Q: The target is a NIPSNAP protein from Pseudomonadota, with this sequence: MQSLSKTLLALTLAGASTLGWAQDAKPYKDGPVTEVSYIKIKPGRFDDYMQFLSTTYRANMEAQKKAGLILGYRIFGKQARTPQDPDLILTITYANMAALDRTDEAEAVMAKVLGNNAAQNKATIERGPMREVLGSELIRELVLK

The starting design is a 63-residue minibinder: GFRRFLRLQRRYRHIPRLRRVFRKFRRRFRRRGGDDDDDLFNGFLLFMELNFPDFDPFAEEEE

A model of the two together, with the target as the first chain:
């Protein structure tokens, strides 16, 4: 009686211990964090906005990537099917949530890219009216194990 | 200037990532002390325009 009950308990505990020893059993881990921006271009301004993206924006994003502050950035053209759809989707990918707070470093990197060109800086600021930001998301990749 | 900075800060107060950046720059306006510090405001706009595609500096109210 007593030894049979202890034997059954030991097999049950061994089975439970085997399952417990797979303690990192989550089927995923956290991956990089991406900021997603939904952009609607004002009528007639698409090429002007793309010129900004291909020059000043690109120069800064490449410098941020080179400095290790972002993992990458992408620009997606989206065919708008309704008047409310975005025309572009812009993404910036960061290594983790803490990387989003390295804004003093990001500012220093940007300052080196831009230098002291007041006319270029003014033109960069004045390109803001070329588009409307329809919304944004912050998403994190979940990497399956 | 600083008055426009404050209007933009109110507009974006519900976006946590942007809220933190606004707080960073607001401290600089206090340290430099001028409502009309155009260089500081332009530096702020430049930083936001190049690093925060989700920021729209011209989405402010016209009222």
């Amino acid at each position: 009686m007593q030894s049979l009950s202890k034997t059954l308990l030991a097999l049950t505990l061994a089975g439970a211990s085997t399952l417990g020893w797979a303690q990192d059993a989550k089927p995923y881990k956290d991956g990089p964090v991406t900021e997603v921006s939904y952009i609607k271009i004002k009528p007639g301004r698409f090429d002007d906005y793309m010129q900004f993206l291909s020059t000043t924006y690109r120069a800064n994003m490449e410098a941020q990537k080179k400095a290790g502050l972002i993992l990458g950035y992408r620009i997606f053209g989206k065919q708008a099917r309704t008047p409310q759809d975005p025309d572009l989707i812009l993404t910036i990918t960061y290594a983790n949530m803490a990387a989003l707070d390295r804004t003093d470093e990001a500012e220093a990197v940007m300052a080196k890219v831009l230098g002291n060109n007041a006319a270029q800086n003014k033109a960069t600021i004045e390109r803001g009216p070329m588009r409307e930001v329809l919304g944004s998301e912050l998403i994190r990749e979940l990497v399956l194990k | 200037g600083f008055r426009r900075f404050l209007r933009l800060q109110r507009r974006y107060r519900h976006i946590p990532r942007l809220r933190r950046v606004f707080r960073k720059f607001r401290r600089r306006f206090r340290r430099r002390g001028g409502d009309d510090d155009d260089d500081l405001f332009n530096g702020f706009l430049l930083f936001m325009e190049l690093n925060f595609p989700d920021f729209d500096p011209f989405a402010e109210e016209e009222e």

Where do they meet?

A: The binder's second helix faces an acidic stretch of the target that includes Asp101, Asp104 and Glu107. Its third helix lies against target helices bearing Phe52, Asn60, Met110 and Ile125, and the following loop reaches strands carrying Glu35, Ser37 and Arg131. All structures and binding effects here are computed, and none of these binders has been made or assayed.

Q: What happens with Gly43 to Tyr, in the binder's third helix?

A: The glycine has no steady target contact. This candidate is predicted to improve binding and becomes the template, the best design so far, on which further substitutions are made. Tyrosine hydrogen-bonds to the target's Glu107 and rests against it and Met110, probably filling space that glycine leaves empty.

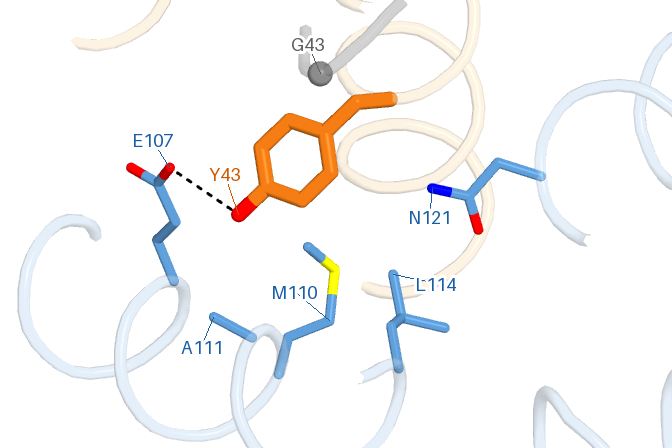
Gly43 to Tyr near target Glu107 and Met110, with the old side chain gray, the new one orange and target residues blue. Throughout, dashed lines are the polar contacts of just the one model drawn; some don't hold up in repeat predictions, and the text doesn't count them.

Q: And Arg28 to His, in the second helix?

A: The arginine forms a salt bridge with the target's Glu107. Replacing it is expected to reduce affinity, so the template stands. Histidine only grazes Glu107 and is likely too short and too weakly charged to maintain the pairing.

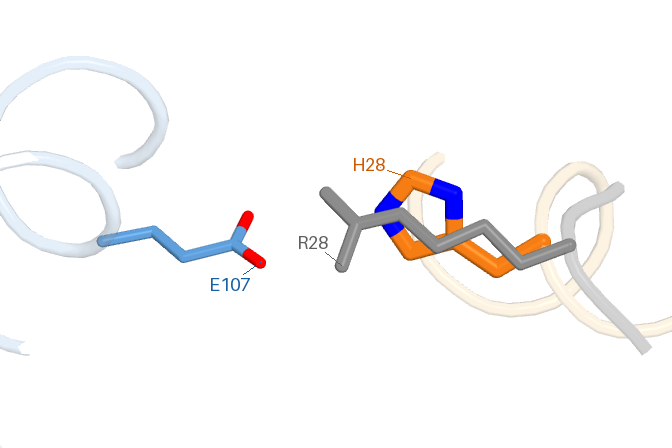
Arg28 to His beside target Glu107.

Q: What about Glu62 to Asp, in the binder's tail?

A: Glu62 just brushes the target's Glu132. Predicted binding is about the same, and the substitution is not kept. Aspartate makes no steady contact, but there seems to be little to lose here.

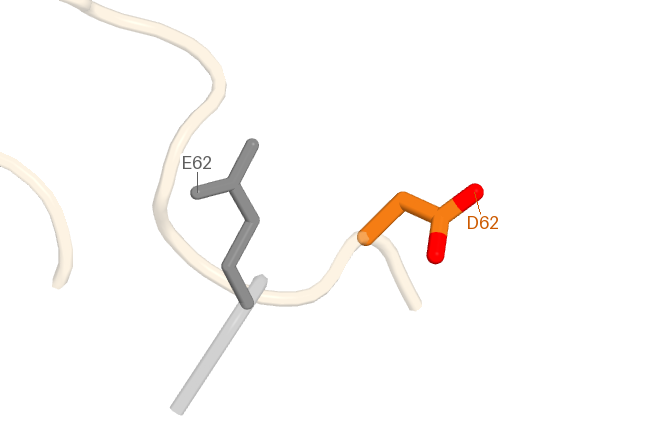
Glu62 to Asp, with the old binder laid onto the new pose and no target residue close enough to draw.

Q: How does Asp56 to His fare, in the loop after the third helix?

A: The aspartate lies against the target's Val133. The candidate is expected to be a weaker binder and is set aside. Histidine touches Glu132 as well as Val133, but the binder's Phe58 loses contact with target Gly128. A negative charge may suit this spot better, since the target's Arg131 is nearby.

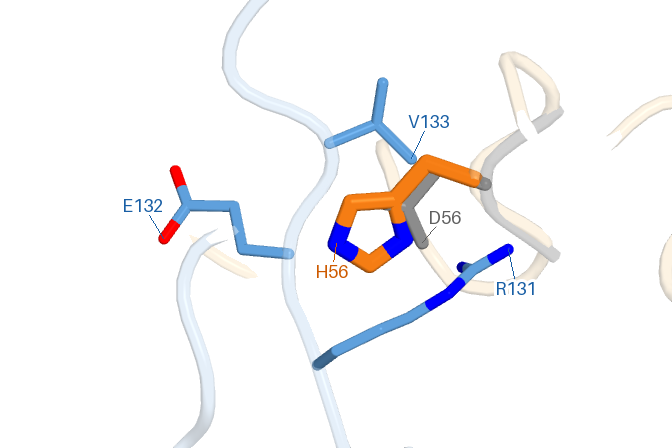
Asp56 to His near target Arg131, Glu132 and Val133.

Q: What of the binder's Phe52 to Thr, in the same loop?

A: The ring makes only glancing contact with the target's Thr103. The substitution is predicted to impair binding and is dropped. Threonine has no steady contact, and the binder's Leu50 and Pro53 lose contacts with target Tyr57 and Arg131, respectively. Perhaps a bulky nonpolar side chain here helps position its neighbors.

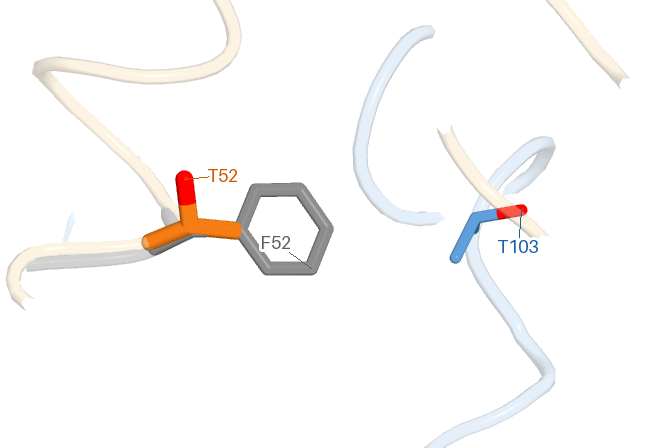
Binder Phe52 to Thr near target Thr103.

Q: What does Lys24 to His do in the second helix?

A: The lysine makes salt bridges to the target's Asp104 and Glu107. Affinity is expected to fall, so lysine stays. Histidine sits against Thr103 and Asp104 and hydrogen-bonds to Glu107, but these contacts apparently cannot replace a full positive charge between the acids.

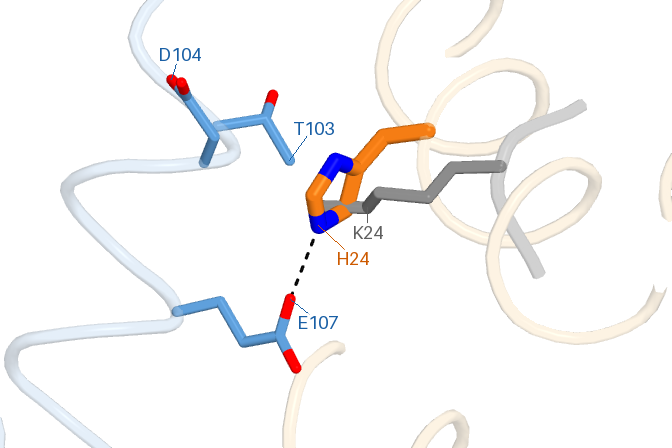
Lys24 to His among target Thr103, Asp104 and Glu107.

Q: And Leu50 to Arg, in the third helix?

A: The leucine nestles among the target's Phe52, Thr56, Tyr57, Asn60, Met110 and Leu114. This candidate is expected to be a far weaker binder and is discarded. No reliable pose emerges, so its contacts are unknown. A long, charged side chain is probably hard to bury in this largely nonpolar pocket.

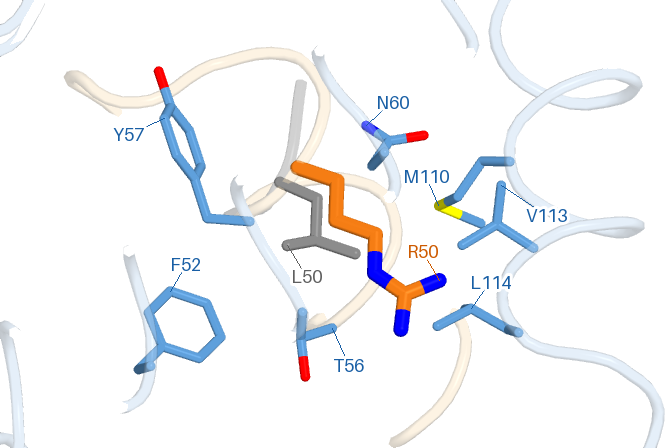
Leu50 to Arg, laid onto the earlier design's pose, among target residues including Phe52, Tyr57, Met110 and Leu114.

Q: What happens with Phe47 to Asn, one turn back along that helix?

A: The ring leans on the target's Glu107 and Met110. Expected affinity is essentially unchanged, and the template remains as it is. Asparagine keeps the Met110 contact, while the binder's Asn51 gains a hydrogen bond to target Gln64, which may offset the missing ring.

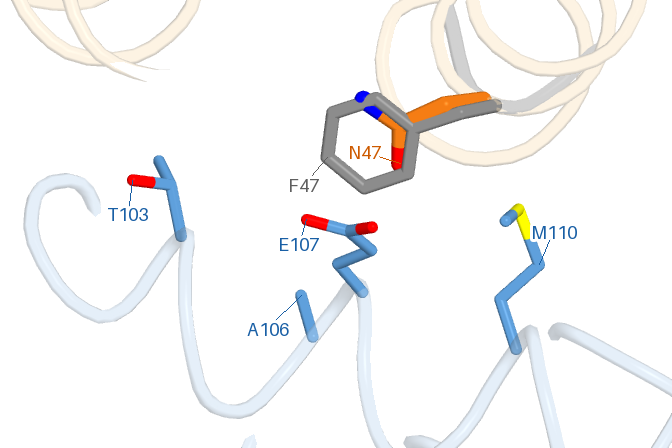
Phe47 to Asn near target Thr103, Ala106, Glu107 and Met110.

Q: And Phe47 to Leu?

A: This replaces the same ring against the target's Glu107 and Met110. It is predicted to impair binding severely and is not adopted. Leucine touches both residues, though the binder's Pro53 loses a backbone hydrogen bond to target Arg131. The contacts do not explain so large a drop when asparagine is tolerated.

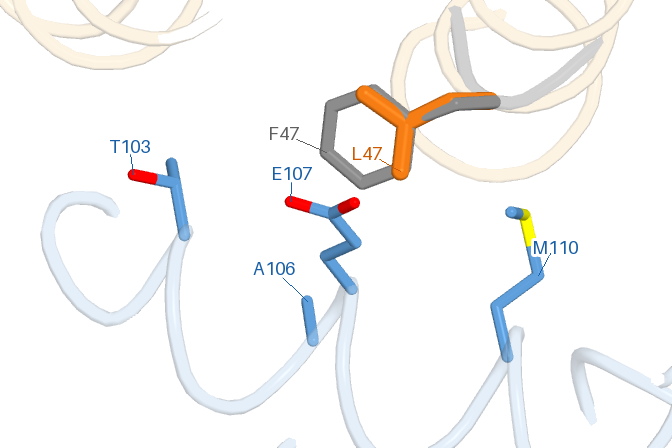
Phe47 to Leu near target Thr103, Ala106, Glu107 and Met110.

Q: How about Lys24 to Ala?

A: This is again the lysine bridging the target's Asp104 and Glu107. The candidate is expected to be a weaker binder, leaving the template in place. Alanine makes no steady contact. Together with the histidine result, this suggests that the position needs reach and positive charge.

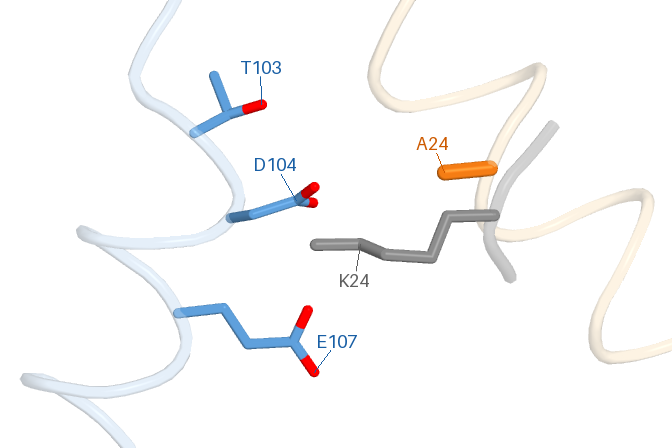
Lys24 to Ala near target Thr103, Asp104 and Glu107.

Q: What about Gly1 to Ala, at the binder's amino terminus?

A: The glycine has no lasting contact with the target. No real change in binding is predicted, and the substitution is left out. Alanine makes no steady contact either, as seems natural this far from the interface.

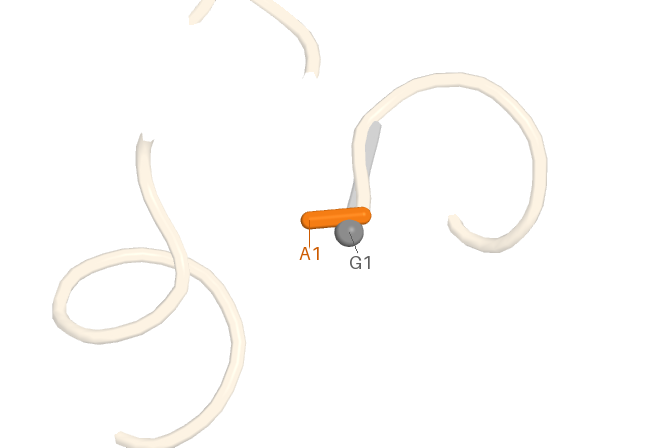
Gly1 to Ala, with no target residue close enough to draw.

Q: What comes of Asn51 to Asp, at the end of the third helix?

A: The asparagine hydrogen-bonds to the target's Asn60. The substitution is expected to reduce affinity sharply and is rejected. The candidate cannot be placed on the target with confidence. Aspartate is similar in size, but its side chain cannot donate a hydrogen bond, and its charge may be costly in a sheltered spot.

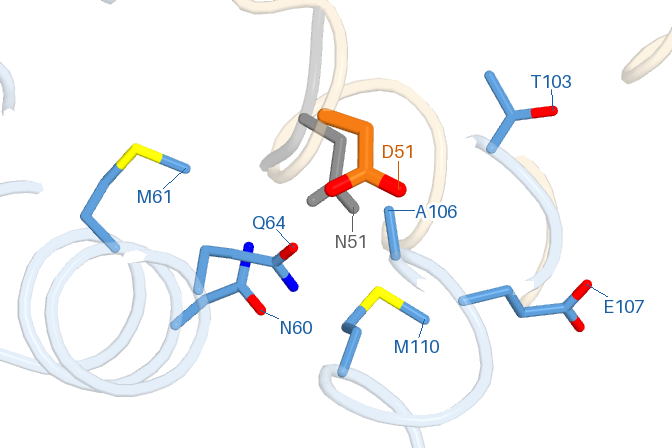
Asn51 to Asp, laid onto the earlier design's pose, near target Asn60, Met61, Gln64 and Glu107.

Q: And the binder's Glu49 to Gln, in the same helix?

A: The glutamate rests on the target's Phe52. Glutamine is predicted to impair binding, so it is not kept. It only skims the target's Phe52, Tyr57 and Ile125. The lost charge may matter, because Glu49 pairs with target Arg131 in the starting design, although that salt bridge is absent from the template.

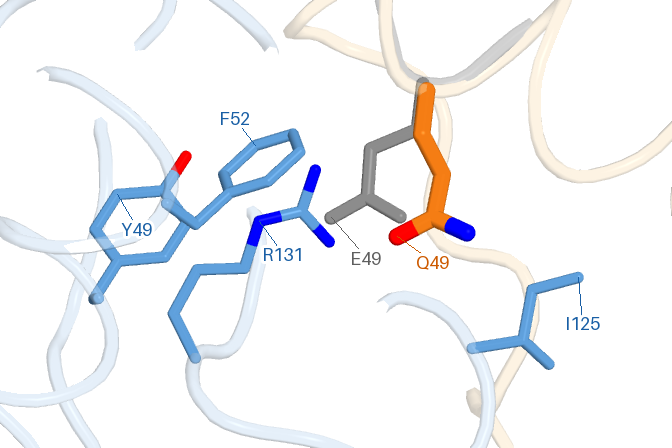
Binder Glu49 to Gln near target Tyr49, Phe52, Ile125 and Arg131.

Q: What does Asp54 to Gly do in the loop?

A: The aspartate touches the target's Ser136 and similarly charged Glu35, and makes a backbone hydrogen bond with Ser37. This substitution is expected to enhance affinity, and the candidate becomes the new template. Glycine keeps the bond to Ser37 and likely relieves repulsion from Glu35. Its flexibility may also help, as contacts shift elsewhere: the binder's Arg20 gains a salt bridge to target Asp104, while the loop loses backbone hydrogen bonds to Arg131.

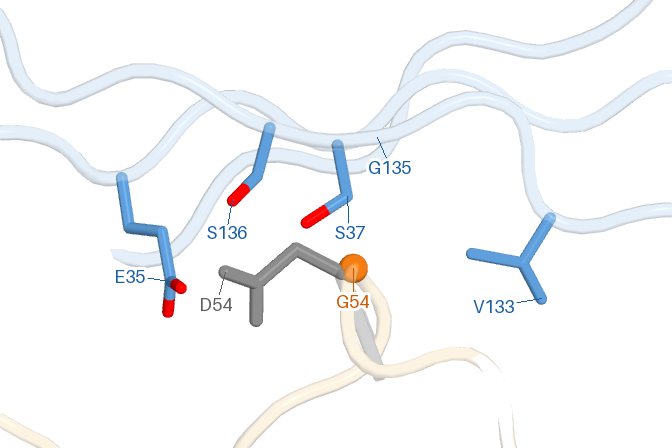
Asp54 to Gly near target Glu35, Ser37 and Ser136.

Q: How does Phe58 to Asp fare, further along the loop?

A: The ring lies on the target's Ile125 and Gly128. Predicted binding hardly moves, and phenylalanine is retained. Aspartate has no steady contact, suggesting that the ring's packing adds little.

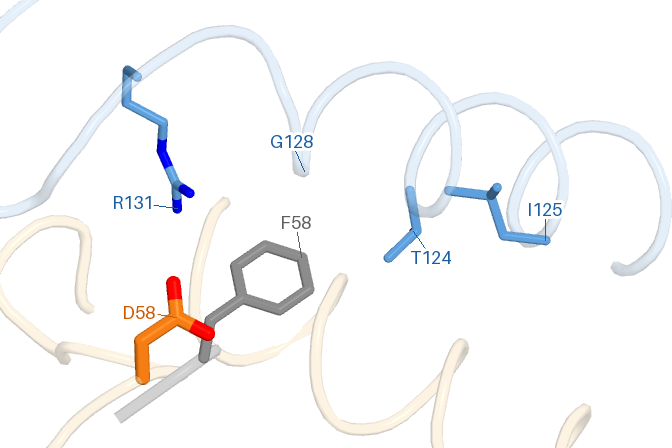
Phe58 to Asp near target Thr124, Ile125, Gly128 and Arg131.

Q: And the binder's Phe52 to Met?

A: In this template, the ring lightly touches the target's Glu35 and Thr103. The candidate is expected to bind about as well and is not carried forward. Methionine brushes the same residues. Unlike threonine, it may offer enough nonpolar bulk to support the neighboring residues.

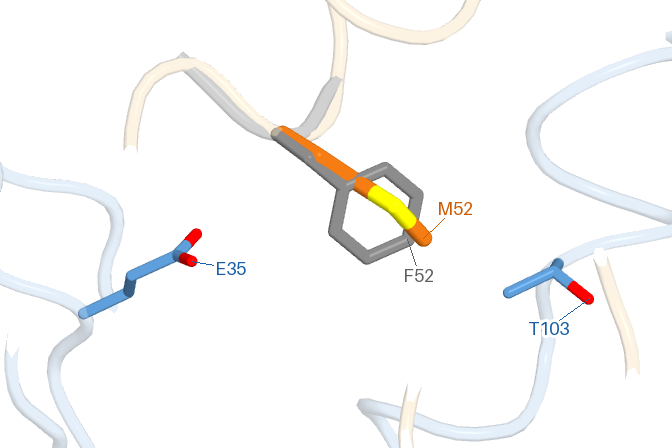
Binder Phe52 to Met near target Glu35 and Thr103.

Q: Which design comes out best overall?

A: The one combining Gly43 to Tyr with Asp54 to Gly. It has a confidently predicted interface and is expected to be a much stronger binder than the starting design.

Its sequence is: GFRRFLRLQRRYRHIPRLRRVFRKFRRRFRRRGGDDDDDLFNYFLLFMELNFPGFDPFAEEEE

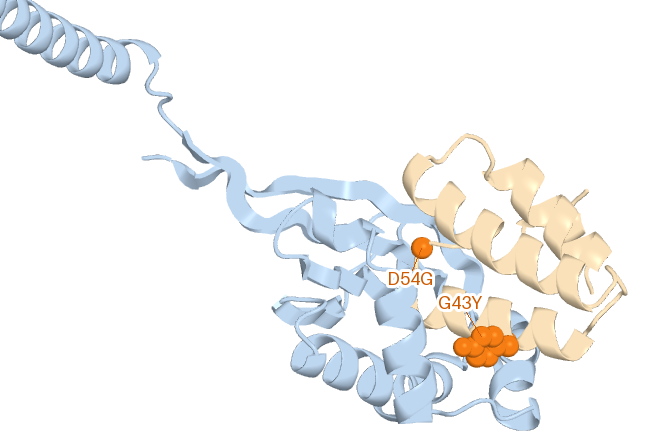
The whole final complex, with the target pale blue, the binder pale orange and the side chains that differ from the start as orange spheres.

Q: What does this target want from a binder?

A: The predictions favor long, positive side chains at binder positions 24 and 28, facing the target's Asp104 and Glu107. On the third helix, they favor tyrosine at 43 against target Glu107 and Met110, leucine at 50 in the nonpolar pocket, and a neutral amide at 51 for target Asn60. Glutamate is preferred to glutamine at binder position 49, and in the final design it pairs with target Arg127 and Arg131.

In the binder's loop, they favor a large nonpolar residue at 52, glycine at 54 and aspartate over histidine at 56. Positions 1, 58 and 62 tolerate the substitutions tried, while 47 accepts asparagine but, for unclear reasons, not leucine. The predictions argue against losing the positive charges at 24 and 28, putting arginine at 50 or aspartate at 51, and placing an acid at 54 beside the target's Glu35.